Scientist: What surface does this minibinder cover?

Colleague: A mostly helical stretch of a BamD-like domain-containing outer membrane lipoprotein from a Crocinitomicaceae bacterium, where hydrophobic patches lie among charged residues. All structures and effects on binding here are computed, not measured.

Scientist: The target sequence is: MRKFLLLGTVYFSLLVSCESEVNEMGLSCEDHADHIYALENDLAESGYPDEKIRLLLVSYANYANKCVGDTLVPEFLFRRADVLRGQGKIRQAIKEFKGIHDGYPNFNKKSTCAFLTAFLYETELNDDEMAEKLYLQVVELYPDSHEAEVASIALQFLGETPEELINRLQKHE

The 78-residue starting binder is: MSIDARLAEFEKLSKIGGKKSEEAKEKLEKLQKAVDEYEKNNKSFGDDGKSYYKPFFNTEAEINLLRAFYKFIKILEK

Backbone model:
């Protein structure tokens, strides 16, 4: 009973052949989304090897190009940008977060895209001038969001090192 | 300051907060919960096959951690 899912061939053919033979462009959008979730799970289980990261990134892009207008498109593009951030491809991640922010006005993580753009300039590019401008835009555009709350406070601490913060708090000014 | 830099100073900040006020102790407790949630997700995965930092799919916990961190710092400045 439990072994029918494991048809033997699934376990052995899956290890090498099945993933390399999947034609994503022939899948329905629902089946392609399920394939992406399977890729995400496999990536986590295998410890994030570079080739599997590459396959996942390509699959997000293929979904977005095929499933135009599908509500999962901005979500998968967001996940793509977040993976690129994790690889240290910071300027590419920023470009893609900005593309999501500008291209998907109804996306529920639109304010998150704006915030992460500012945050990456501050923390990864050490560009406090650009980070300041972008944090101010988050506060202006999304004043009631959690991101705006964080951005408004981040503006107050911009440029302070961890050591400077600790010293200031211990001395109480 | 990166998330990792904030986490590295957390032990020092918690000692400062534990000596201040009941409001500071409340914010510290919330910050500790946000740290635990962030680390729970991130310490489960890694590039070398060990359970380490997972750099993606944790953005909500990241923002919640930043929010809790800054709220705690604001109390300490009073």
């Amino acid at each position: 009973m439990r072994k029918f899912l494991l048809l033997g061939t699934v376990y052995f053919s899956l290890l090498v052949s099945c993933e390399s033979e999947v034609n994503e462009m022939g899948l329905s959008c629902e089946d392609h989304a399920d394939h992406i979730y399977a890729l995400e799970n496999d990536l986590a289980e295998s410890g994030y090897p570079d080739e599997k990261i590459r396959l996942l990134l390509v699959s997000y892009a293929n979904y977005a190009n095929k499933c135009v207008g599908d509500t999962l498109v901005p979500e998968f593009l967001f996940r793509r940008a977040d993976v690129l951030r994790g690889q240290g491809k910071i300027r590419q991640a920023i470009k893609e977060f900005k593309g999501i922010h500008d291209g998907y006005p109804n996306f529920n993580k639109k304010s998150t895209c704006a915030f992460l753009t500012a945050f990456l300039y501050e923390t990864e590019l050490n560009d406090d001038e650009m980070a300041e401008k972008l944090y101010l835009q988050v506060v202006e555009l999304y004043p009631d969001s959690h991101e705006a709350e964080v951005a408004s406070i981040a503006l107050q601490f911009l440029g302070e090192t961890p050591e400077e913060l600790i010293n200031r708090l211990q001395k109480h000014e | 300051m990166s998330i990792d830099a904030r986490l590295a100073e957390f032990e020092k900040l918690s000692k400062i907060g534990g000596k201040k006020s009941e409001e500071a102790k409340e914010k510290l407790e919330k910050l500790q919960k946000a740290v635990d949630e962030y680390e729970k997700n991130n310490k489960s995965f890694g590039d070398d096959g060990k359970s380490y930092y997972k750099p993606f799919f944790n953005t909500e916990a990241e923002i919640n951690l930043l929010r809790a961190f800054y709220k705690f710092i604001k109390i300490l400045e009073k």

What do the binder changes I3Y and G46A do?

Colleague: I3, in helix 1, rests against target F119; loop residue G46 has no steady partner. This candidate greatly underperforms the start in silico. No reliable placement emerges, so contacts cannot explain why.

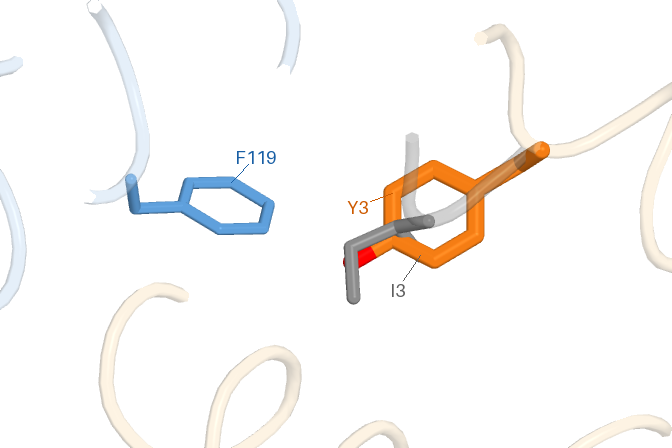
I3Y near target F119, with the old side chain gray, the new orange and target residues blue. These views use one predicted model apiece and draw its polar contacts as dashes; the text counts only contacts that most of the models share.

Scientist: What about E9M and E77D?

Colleague: E9, in helix 1, touches target P162 and I166. E77, in helix 3, touches target F157 and forms a salt bridge with R168. The pair is predicted to strengthen binding and becomes the running best. M9 adds target L165, while D77 keeps the bridge, touches L169 and hydrogen-bonds to H172. Methionine plausibly suits that hydrophobic patch better than glutamate, though either change could be responsible.

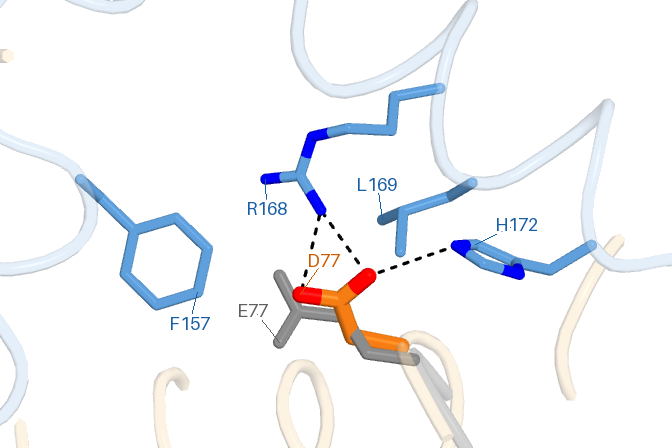
E77D with target F157, R168, L169 and H172.

Scientist: And I3T with R67N?

Colleague: I3 meets target F119; R67, in helix 3, touches target H146 and V150 and bridges to E149. Predicted binding is about unchanged, so neither is kept. T3 only grazes F119, and N67 loses the bridge, suggesting neither interaction is essential.

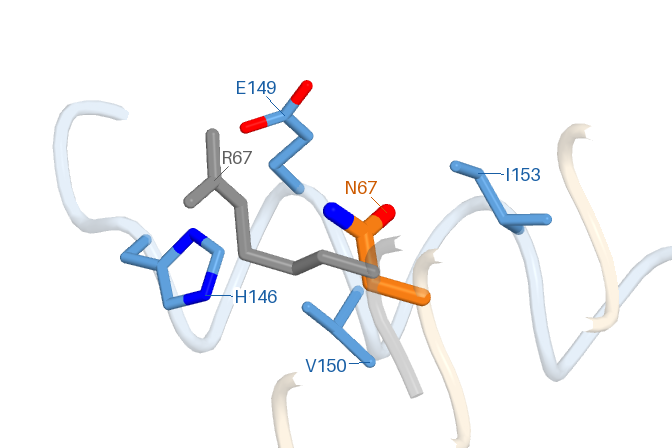
R67N with target H146, E149, V150 and I153.

Scientist: L13K with R67K?

Colleague: L13, in helix 1, lies against target I166, and R67 has those same partners. Binding is predicted to weaken sharply. K13 touches target L169 instead, while K67 keeps the bridge but loses V150. Charge on a hydrophobic patch is the likelier problem.

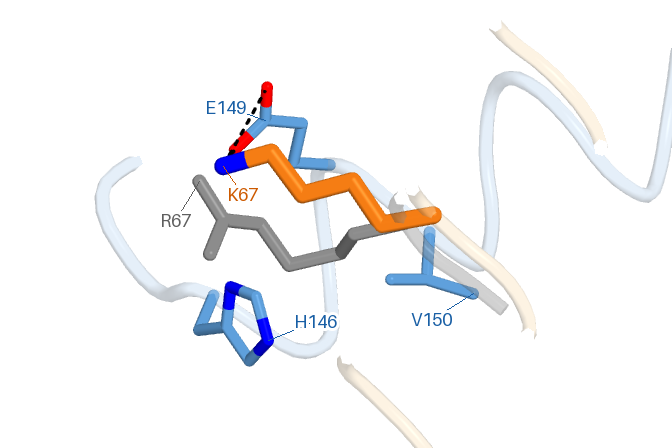
R67K with target H146, E149 and V150.

Scientist: How do P55V and D77N fare?

Colleague: Loop residue P55 touches target Y48; D77 engages target R168, L169 and H172. The candidate underperforms in silico. V55 adds target V83, but N77 loses H172 and only hydrogen-bonds to R168. The missing charge may outweigh the added packing.

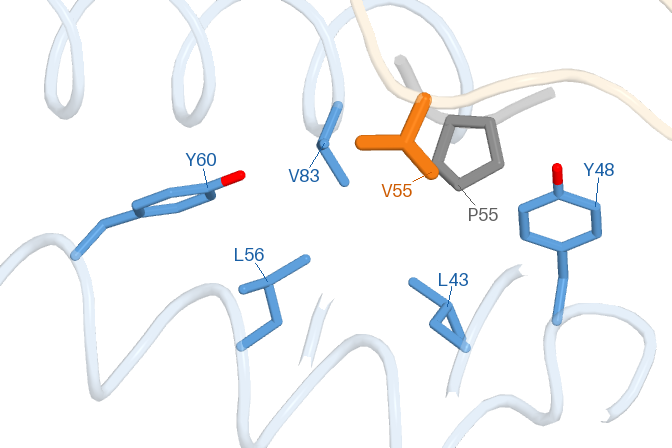
P55V near target Y48 and V83, with the old binder overlaid on the new pose.

Scientist: S2Q and L66E?

Colleague: S2, near the binder's beginning, grazes target T123; L66, in helix 3, nestles against target F115, F119 and V150. The pair is predicted to weaken binding greatly. No dependable pose results, perhaps because burying a carboxylate among hydrophobic side chains is costly.

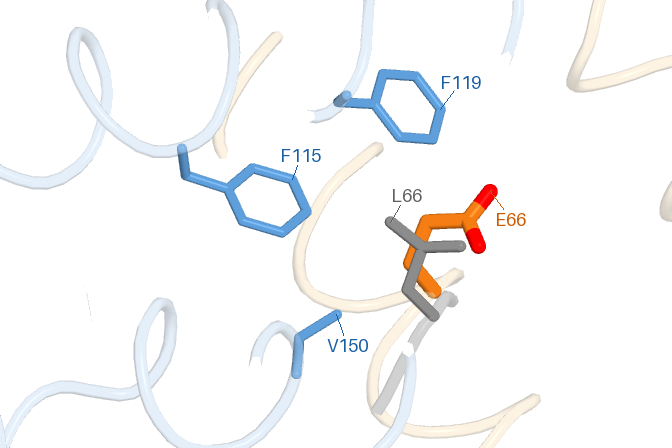
L66E with target F115, F119 and V150.

Scientist: What happens with K50R and Y70L?

Colleague: Loop residue K50 has no steady partner; Y70, in helix 3, covers target V150, I153, A154 and F157. This candidate outperforms in silico and becomes the running best. R50 bridges to target D50 and touches Y48, hydrogen-bonding to its backbone. L70 retains I153 and A154, and binder Y53 gains target D50 and I53. Arginine's branched, charged tip may anchor the loop, though its effect is not isolated.

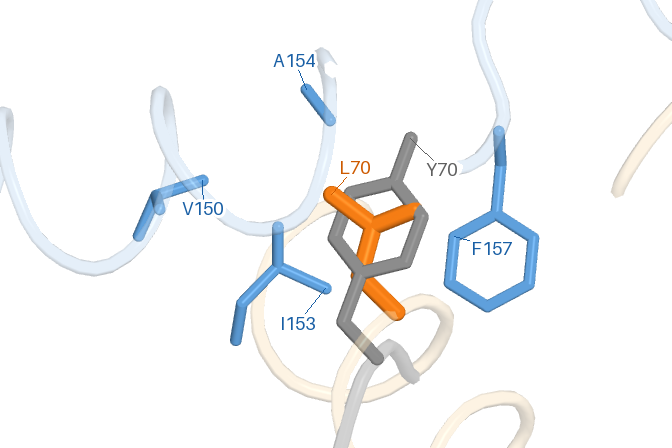
Y70L with target V150, I153, A154 and F157.

Scientist: F56E with L70F?

Colleague: Loop residue F56 sits among target L43, Y48, I53, V83, G86 and Q87; L70 touches target I153 and A154. Weaker binding is predicted. F70 adds target V150 and F157, but E56 merely brushes target E40 and N41. Emptying that largely hydrophobic pocket probably costs more than F70 offers.

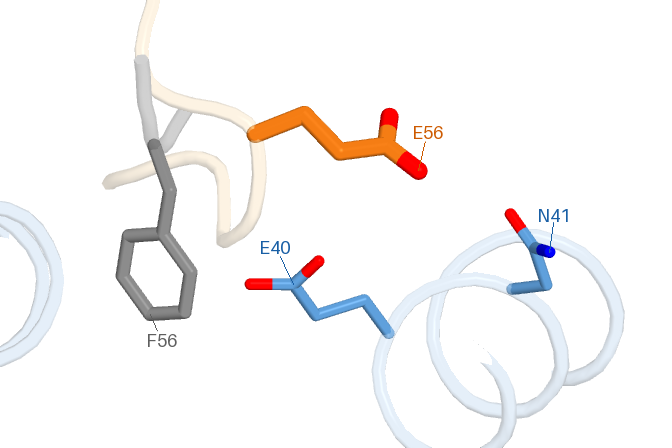
F56E near target E40 and N41, with the old binder overlaid on the new pose.

Scientist: Y53W and L70R?

Colleague: Loop residue Y53 hydrogen-bonds to target D50 and touches I53 and Q87; L70 meets target I153 and A154. In silico, the candidate underperforms badly. It has no trustworthy placement. Tryptophan lacks tyrosine's hydroxyl and arginine brings charge to a nonpolar patch, so either might hurt.

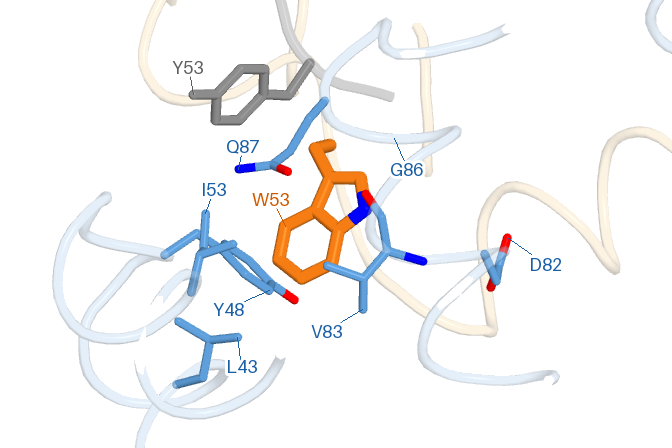
Y53W near target Y48, I53 and Q87.

Scientist: What of D77H with K78N?

Colleague: D77 now touches target F157 and L169 alongside its bonds to R168 and H172; terminal K78 skims H172. These changes are predicted to weaken binding markedly. H77 keeps F157 but trades the bridge for a hydrogen bond, and N78 has no steady partner. Again, the lost charge may matter.

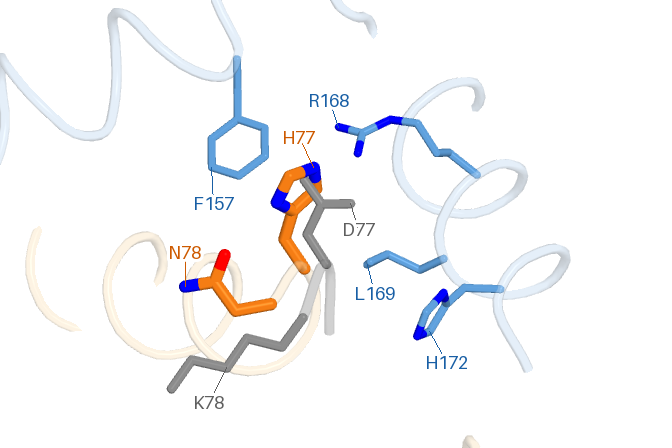
D77H and K78N with target F157, R168, L169 and H172.

Scientist: L66E paired with L76K?

Colleague: L66 meets target F115, F119 and V150; L76, also in helix 3, touches target L169. Much weaker binding is predicted, and the binder's position is uncertain. Both candidates carrying L66E behave this way, which implicates charge at 66 without isolating it.

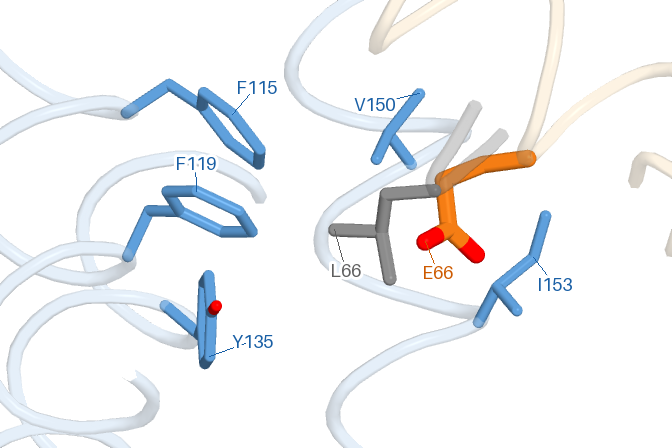
L66E with target F115, F119, Y135, V150 and I153.

Scientist: And F57S with K74E?

Colleague: Loop residue F57 lies against target E40, R79 and V83, its backbone hydrogen-bonding to D82. K74, in helix 3, touches target I153 and hydrogen-bonds to Q156. The pair underperforms in silico. S57 has no lasting contact and E74 keeps only I153, so lost ring packing and hydrogen bonds could both contribute.

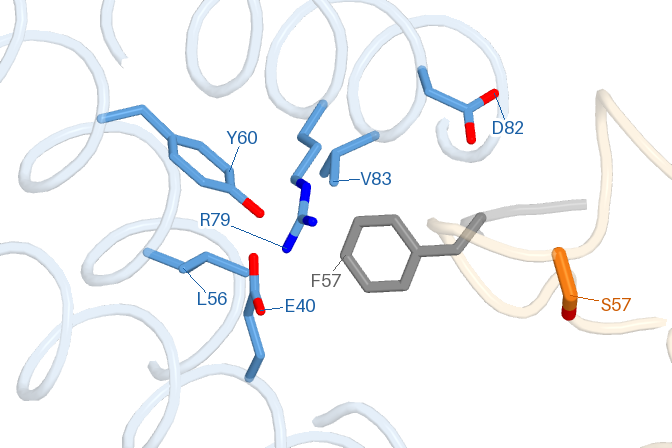
F57S near target E40, R79, D82 and V83.

Scientist: M9N and N58H?

Colleague: M9 spans target P162, L165 and I166; loop residue N58 makes a backbone hydrogen bond to target D82. Predicted binding weakens greatly. N9 retains only I166, and H58 hardly reaches D82. A short polar side chain probably covers methionine's patch poorly, though the loop change may also count.

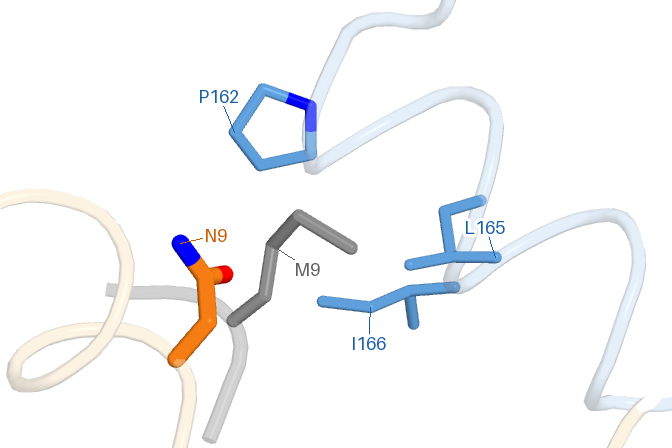
M9N with target P162, L165 and I166.

Scientist: How about S2Q with E62Q?

Colleague: S2 grazes target T123; E62, in helix 3, bridges to target R85 and touches F119. This is predicted to weaken binding. Q2 settles against T123, but Q62 only brushes R85, suggesting that the charge pairing is useful.

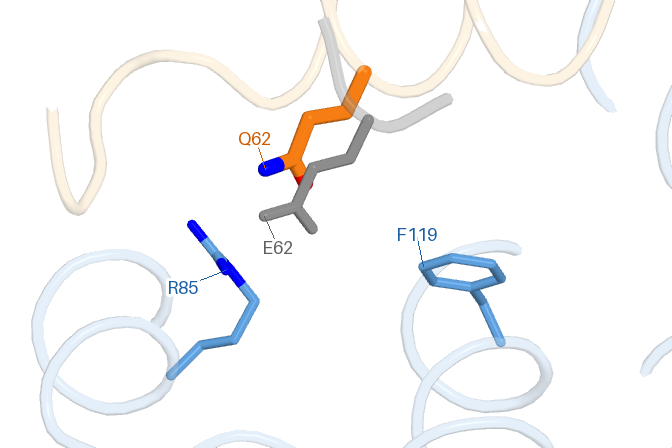
E62Q with target R85 and F119.

Scientist: E62Y and D77Q?

Colleague: E62 and D77 bridge to target R85 and R168, respectively. The candidate underperforms by a wide margin in silico. The binder shifts, with Y62 against target F115, F119 and V150, and Q77 touching only L169. New aromatic packing apparently cannot replace the bridges.

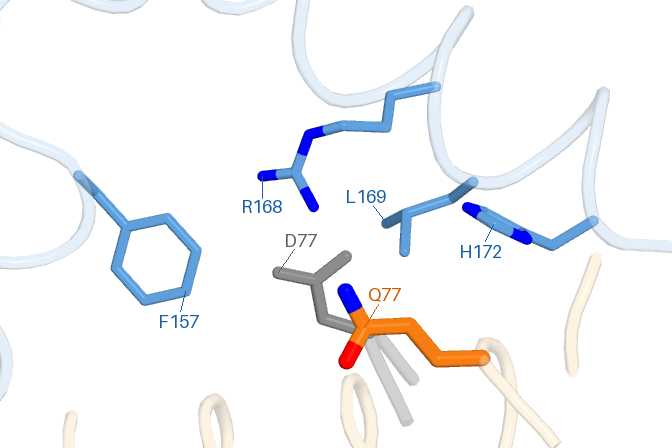
D77Q with target F157, R168, L169 and H172.

Scientist: F57Y with D77I?

Colleague: F57 contacts target E40, R79, D82 and V83; D77 bonds to target R168 and H172. A large weakening is predicted. Y57 just skims R79 and D82, while I77 touches F157, R168 and L169 without polar bonds. The added hydroxyl may fit poorly, and isoleucine cannot pair with arginine's charge.

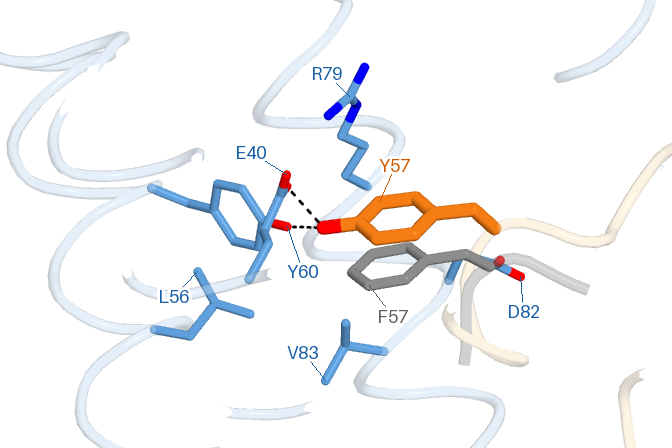
F57Y near target E40, R79, D82 and V83.

Scientist: What about R67E and K74Q?

Colleague: R67 now touches only target V150; K74 contacts target I153 and Q156. The pair outperforms in silico and becomes the running best. E67 keeps V150 and hydrogen-bonds to target H146, despite the like-charged E149 nearby. Q74 keeps its partners and adds target F157. Either gain might explain the result.

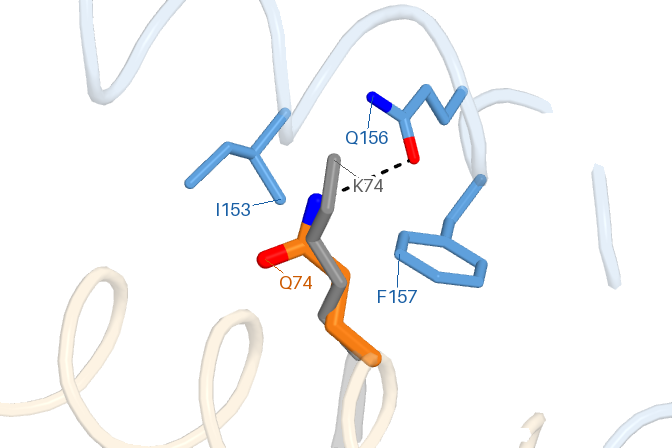
K74Q with target I153, Q156 and F157.

Scientist: Which design is best overall?

Colleague: That one, carrying E9M, K50R, R67E, Y70L, K74Q and E77D. It far outperforms the start in silico, with a confidently predicted interface.

Its sequence is: MSIDARLAMFEKLSKIGGKKSEEAKEKLEKLQKAVDEYEKNNKSFGDDGRSYYKPFFNTEAEINLLEAFLKFIQILDK

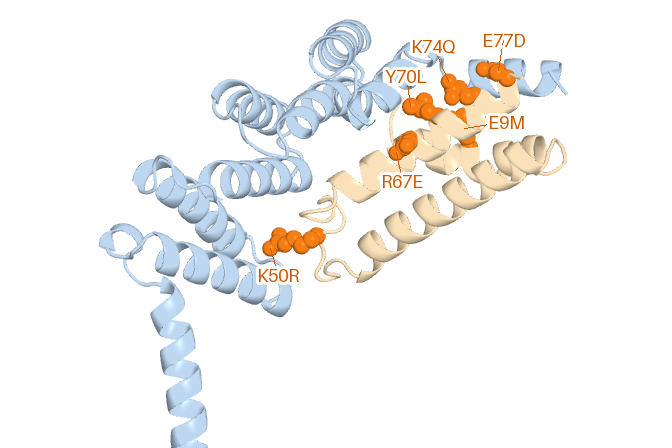
The final complex, with the target pale blue, the binder pale orange and side chains that differ from the start as orange spheres.

Scientist: So what does this target want from a binder?

Colleague: Changes come in pairs, so individual roles are inferred. The predictions favor hydrophobic side chains at binder positions 9 and 13 against target I166, leucine at 66 against target F115 and F119, and a nonpolar residue at 70 over target I153. In the loop, they favor phenylalanines at 56 and 57 around target V83, with binder R50 and Y53 reaching target D50. They also favor acids at 62 and 77, facing target R85 and R168, and the combination of binder E67 and Q74, hydrogen-bonding to target H146 and Q156.

They argue against charge at binder positions 13, 56, 66 and 70, small polar residues at 9 and 57, and giving up either arginine-facing acid, even for extra packing.